# Replacements in a minibinder against a LOB domain-containing protein

The target was a LOB domain-containing protein from seed plants, possibly a single domain of it. The site was mostly helical, mixing hydrophobic side chains with charged and polar ones.

Target sequence: MSEKSACSHLSSPVIVSPCAACKILRRRCVEKCVLAPYFPPIDPLKFTISHQVFGASNIIKMLLELPEDQRVDAVNSMVYEANARIRDPVYGCAGAICQLQKQISELQADLVKAHVEILNVQTQNANLVALICTEMTQNE

Starting binder, 77 residues: QKLSFSEIRIRVALAAFLLTFEKNGLSEEELKEYVKFELPLIPKEELIESAEWNIKHFGDDDLTEAAEFILEFLKKQ

All structures and effects on binding were computed rather than measured. Each mutant was made from the running best and compared with it, and every replacement was in the binder.

## I to S at position 8

Calculations indicated that this replacement disfavored complex formation. I8, in the binder's first helix, had rested against target Q70, D73 and A74, whereas the mutant could not be placed reliably. Serine probably offered too little nonpolar surface to cover that patch.

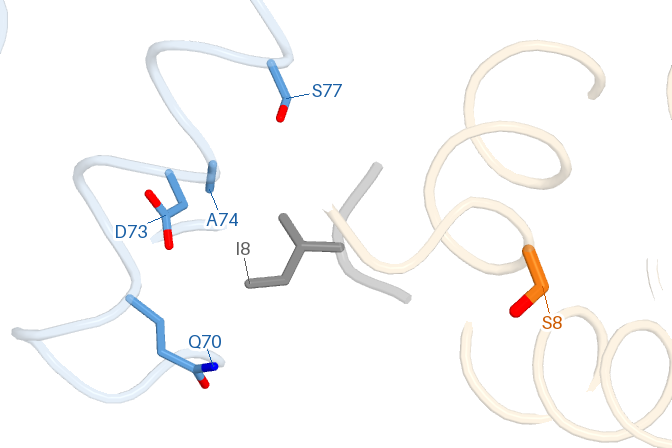
I to S at position 8, overlaid on the earlier pose, with the old side chain gray, the new orange, and target Q70, D73, A74 and S77 blue. The close-ups each come from a single predicted structure, whose polar contacts are dashed; the text counts only contacts that most of the models share.

## K to R at position 2, E to Y at 38, F to K at 69

This combination was predicted to be strongly affinity-enhancing and became the running best. Binder R2 kept lysine's salt bridge to target D69 and its contact with Q70. Binder Y38 met target A94, as glutamate had, and position 69 made no lasting contact either way. Elsewhere, binder F37 gained target Y91 and A94, while binder L26 lost target V90. An aromatic ring may have suited this hydrophobic patch better than a carboxylate, but no replacement was tested separately.

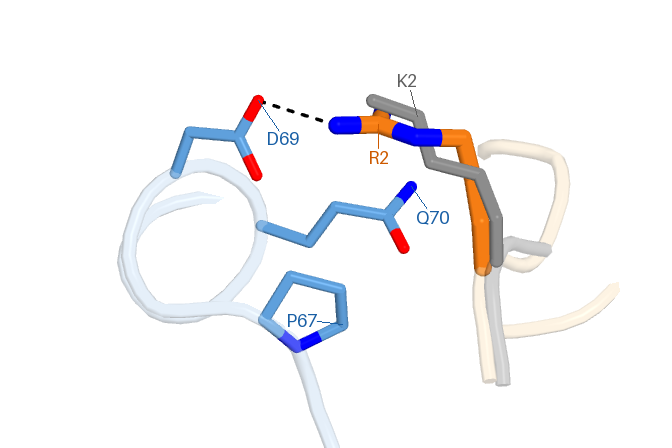
K to R at position 2, beside target P67, D69 and Q70.

## F to L at position 17

Predicted binding was essentially unchanged, and the mutant was set aside. Both side chains only grazed target R85 and V90, so the ring seemed to add little to the interface.

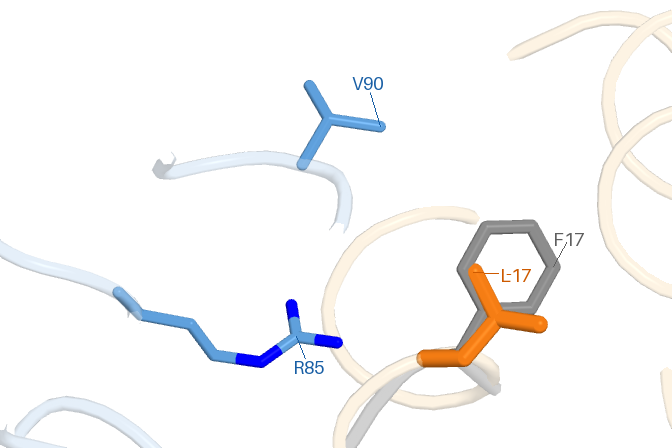
F to L at position 17, beside target R85 and V90.

## I to L at position 8, F to K at 37

This mutant was expected to bind far less tightly than the running best, and had no dependable pose. Binder F37 had covered target Y91, A94 and C98, probably a poor setting for lysine's charge. Leucine's different branching at position 8 may also have mattered.

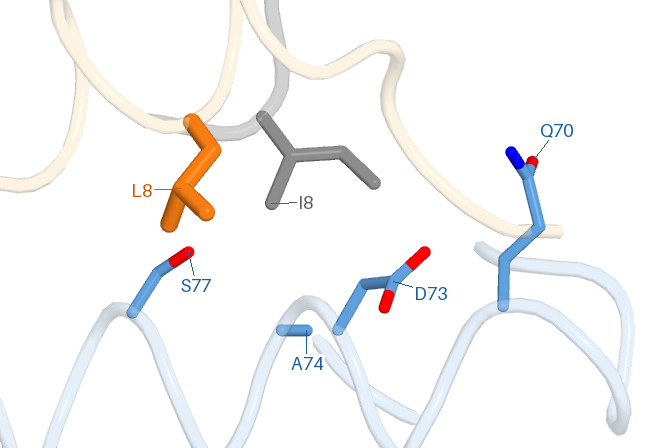
I to L at position 8, overlaid on the earlier pose near target Q70, D73, A74 and S77.

## V to T at position 12, A to S at 13, F to L at 37

Calculations found these replacements roughly neutral, and they were not kept. Binder T12, shaped much like valine, retained target F54, S77 and M78 but lost M62. Position 13 still only brushed target E81 and R85. Binder L37 preserved phenylalanine's contacts, and binder L26 regained target V90. Similar shape at 12 and hydrophobicity at 37 apparently sufficed.

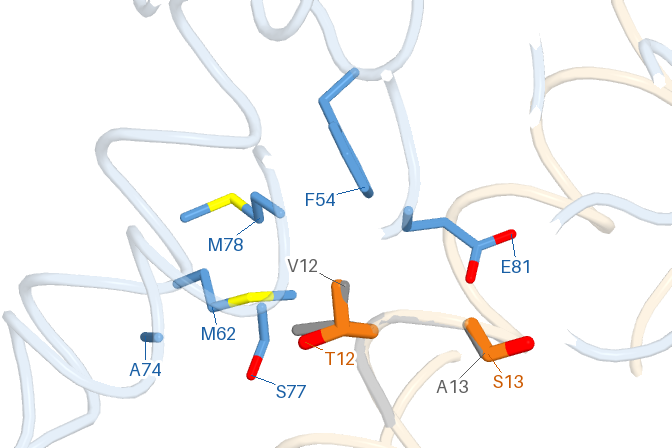
V to T at position 12 and A to S at 13, near target F54, M62, S77, M78 and E81.

## R to Y at position 11, F to I at 17, F to Y at 37

In the model, this set was sharply affinity-reducing and left the pose uncertain. Binder R11 and F17 had made little or no target contact, so one suspect was the new hydroxyl at 37, near target Y91, A94 and C98. The other replacements could equally have disturbed the binder's fold.

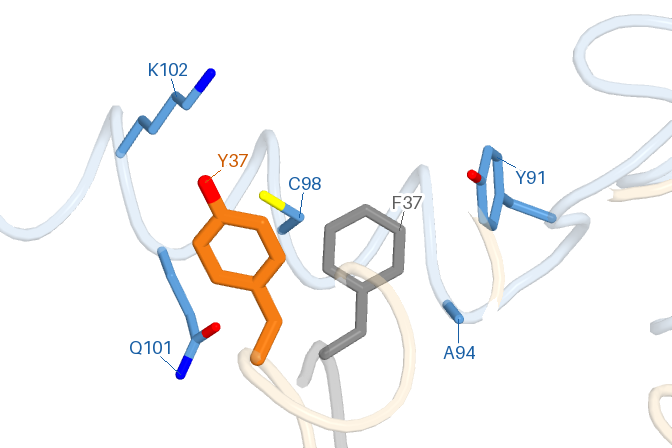
F to Y at position 37, overlaid on the earlier pose near target Y91, A94 and C98.

## I to A at position 8, F to H at 17

Computed binding was badly impaired, with no reliable placement. Like serine, alanine probably left target Q70, D73 and A74 poorly covered, although the more polar histidine at 17 may have shared the blame.

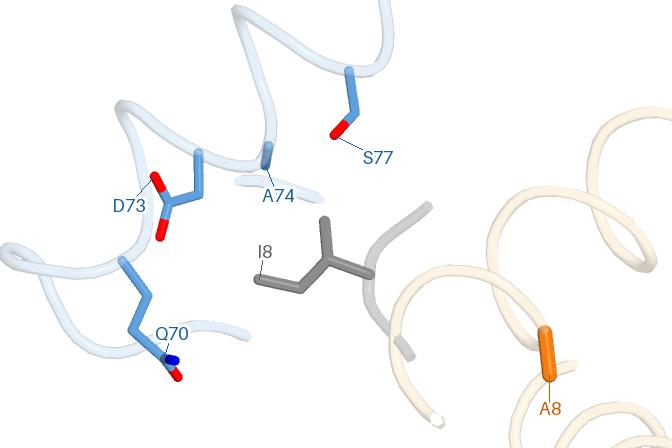
I to A at position 8, overlaid on the earlier pose near target Q70, D73, A74 and S77.

## R to M at position 9, F to W at 58

The prediction was looser binding than the running best. Binder R9 had hydrogen-bonded to target S77 and lain against Y80, while methionine scarcely reached either. Binder F58 had contacted target N58, K61 and M62, but the bulkier tryptophan kept only N58. Either loss could have been responsible.

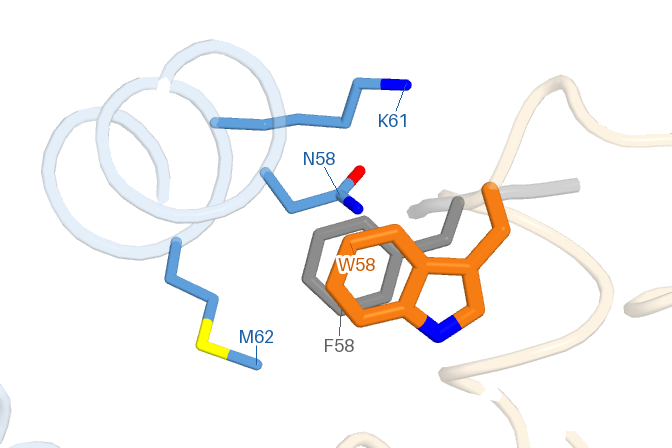
F to W at position 58, beside target N58, K61 and M62.

## E to Y at position 30, W to F at 53, D to R at 60

Calculations indicated that this mutant strongly disfavored complex formation. The smaller ring at 53 kept target E65 but lost M62. Binder D60 had skimmed target K61, whereas arginine, perhaps repelled, made no stable contact. Position 30 stayed marginal, shifting from target Y91 to V90. Binder Y34 and Y38 also lost target Y91 and A94 respectively, suggesting a wider disturbance.

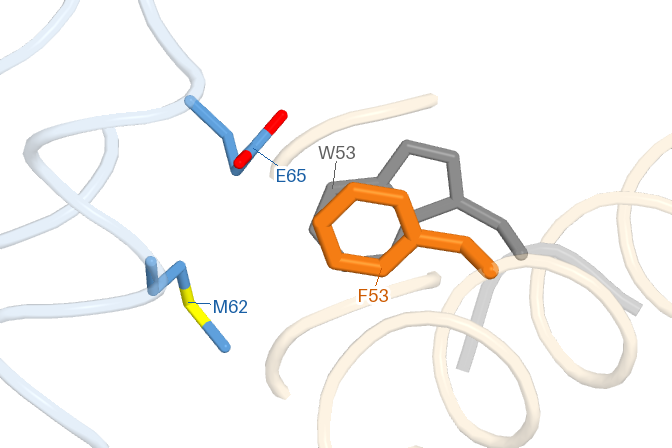
W to F at position 53, beside target M62 and E65.

## Y to N at position 34, L to I at 41

This pair was modelled as affinity-enhancing and became the running best. In the binder's second helix, N34 kept tyrosine's packing against target Y91 and added a hydrogen bond to it. Binder I41 retained target I97 and exchanged Q101 for A94, plausibly a better partner for a nonpolar side chain. Either replacement could have supplied the gain.

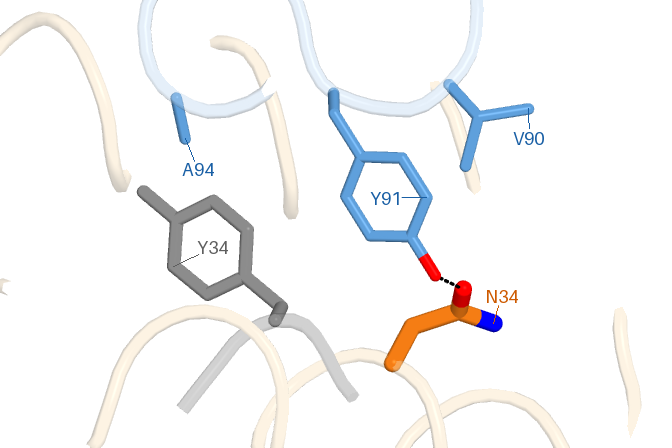
Y to N at position 34, beside target V90, Y91 and A94.

## I to F at position 8, F to V at 37

Binding-wise, the mutant was predicted to be severely impaired. Binder F8 kept target A74 and reached L66, but gave up Q70 and D73. The short valine at 37 held target Y91 and A94 without reaching C98. Binder Q1, R2 and L3 also lost contacts with target E65, Q70 and L66, perhaps because the new ring displaced the N-terminus.

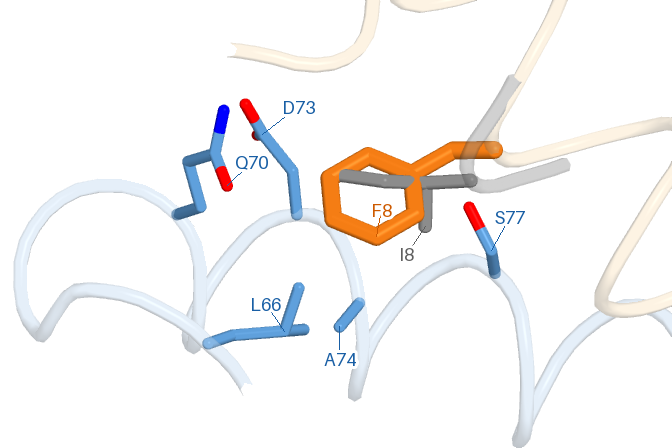
I to F at position 8, near target L66, Q70, D73 and A74.

## A to Q at position 16

Taken alone, this replacement was expected to make binding much weaker, and no trustworthy pose emerged. Binder A16 had sat against target F54 and R85, where there was probably room for a methyl group but not a long polar side chain.

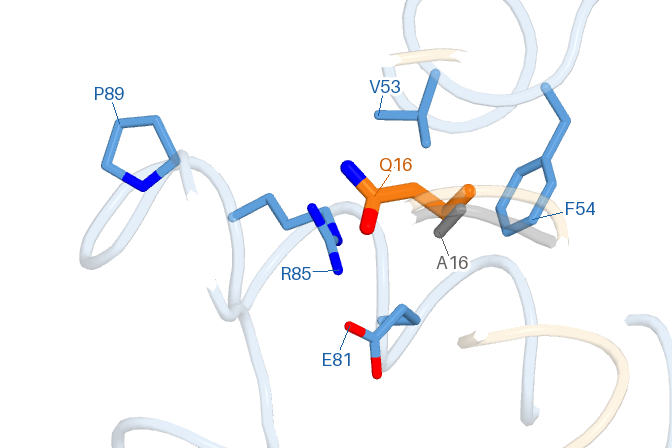
A to Q at position 16, overlaid on the earlier pose near target F54, E81 and R85.

## I to F at position 8, V to H at 12, Y to W at 38

Complex formation was calculated to be heavily disfavored, with the binder's placement unresolved. Binder V12 had nestled against target F54, S77 and M78, so rings at both 8 and 12 may have crowded the interface. In the running best, Y38 also hydrogen-bonded to target R85, presumably through a hydroxyl that tryptophan lacked.

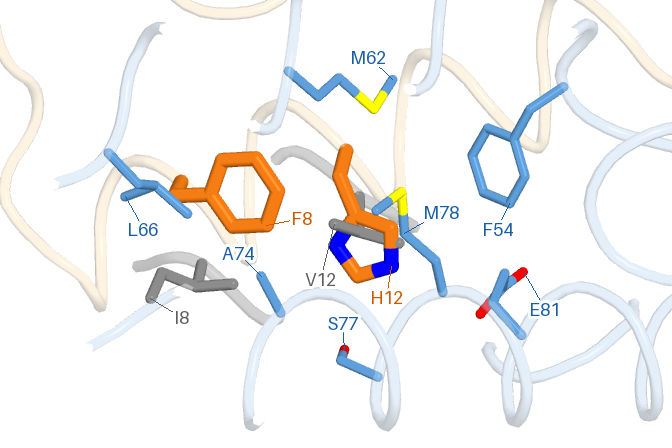
V to H at position 12 and I to F at 8, near target F54, L66, A74, S77 and M78.

## R to M at position 2, F to R at 37

These replacements were predicted to reduce affinity greatly. Neutral methionine lost the salt bridge to target D69 and the contact with Q70. Arginine at 37 kept target Y91 but lost A94 and C98, again suggesting that charge suited this patch poorly. Binder Q1, L3 and K23 also lost their links to target E65, L66 and Q52.

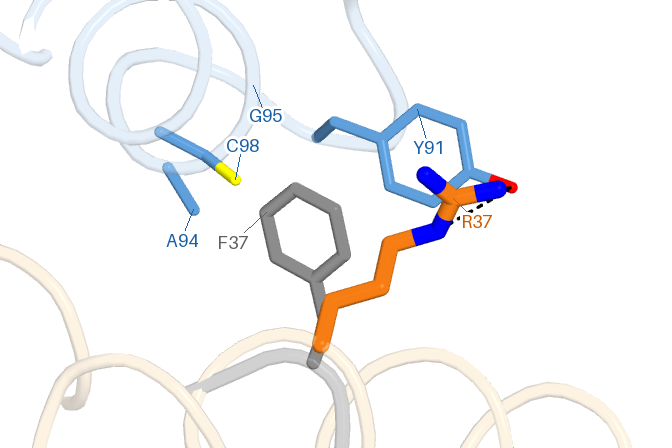
F to R at position 37, beside target Y91, A94, G95 and C98.

## Q to G at position 1

Predicted binding improved, and this mutant became the running best. Both residues made the same backbone-to-backbone hydrogen bond with target E65, which required no side chain. Binder D60 gained packing against target N58, but the local contacts did not explain the improvement.

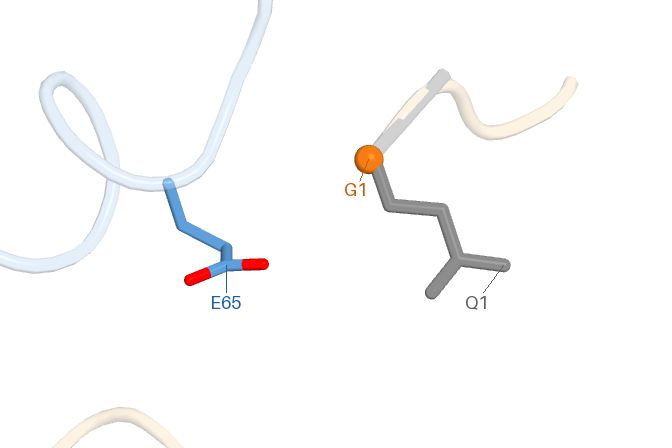
Q to G at position 1, beside target E65.

## F to R at position 5, V to A at 12, A to S at 16

This mutant was expected to hold the target far more weakly than the running best, and gave no convincing pose. Binder F5 had leaned on target D73, while binder V12 and A16 both met target F54 and E81. Lost nonpolar packing along the first helix probably outweighed any attraction between the new arginine and target D73.

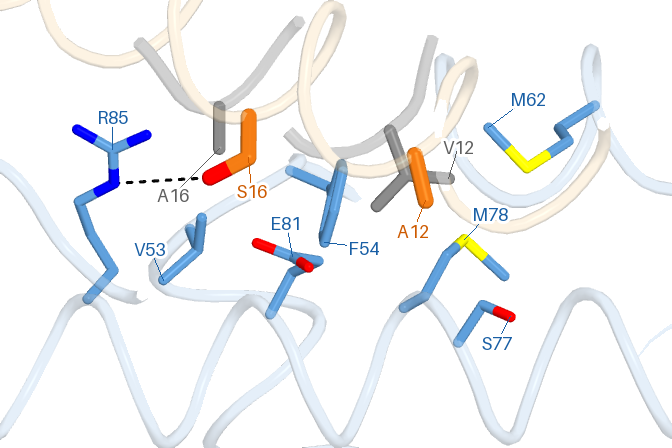
V to A at position 12 and A to S at 16, near target F54, M78, E81 and R85.

## W to H at position 53

Calculations indicated that histidine greatly disfavored complex formation. Binder W53 had spanned target M62 and E65, whereas histidine only brushed E65. Binder R9 also lost target S77 and Y80, and binder N34 lost its hydrogen bond to target Y91. As with phenylalanine, the smaller ring seemed unable to reach the target's methionine.

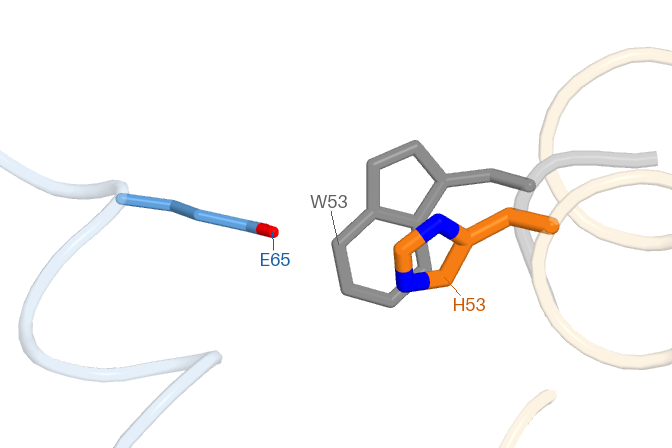
W to H at position 53 near target E65, with the old binder overlaid on the new pose.

## The final design and what the predictions favored

The overall best carried Q to G at position 1, K to R at 2, Y to N at 34, E to Y at 38, L to I at 41 and F to K at 69. It was predicted to bind far better than the start, with a confidently modelled interface.

Final sequence: GRLSFSEIRIRVALAAFLLTFEKNGLSEEELKENVKFYLPIIPKEELIESAEWNIKHFGDDDLTEAAEKILEFLKKQ

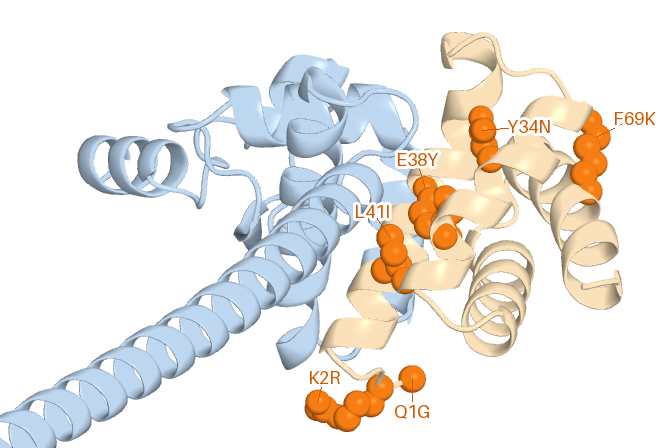
The final complex, with the target pale blue, the binder pale orange and side chains differing from the start as orange spheres.

The predictions favored a closely fitted first helix in the binder: isoleucine at 8 against target Q70, D73 and A74, a valine-sized residue at 12, and alanine at 16 beside target F54. On the second helix, they favored phenylalanine or leucine at 37 over target Y91, A94 and C98, accompanied by a hydrogen-bonding asparagine at 34, tyrosine at 38 and isoleucine at 41. Binder W53 and F58 covered target M62, arginines at 2 and 9 met target D69 and S77 respectively, and glycine suited position 1.

Single replacements argued against serine at 8, glutamine at 16 and histidine at 53. With less certainty, because they came in combinations, the predictions also discouraged other shapes at 8, positive charge at 37, tryptophan at 58, and methionine at 2 or 9.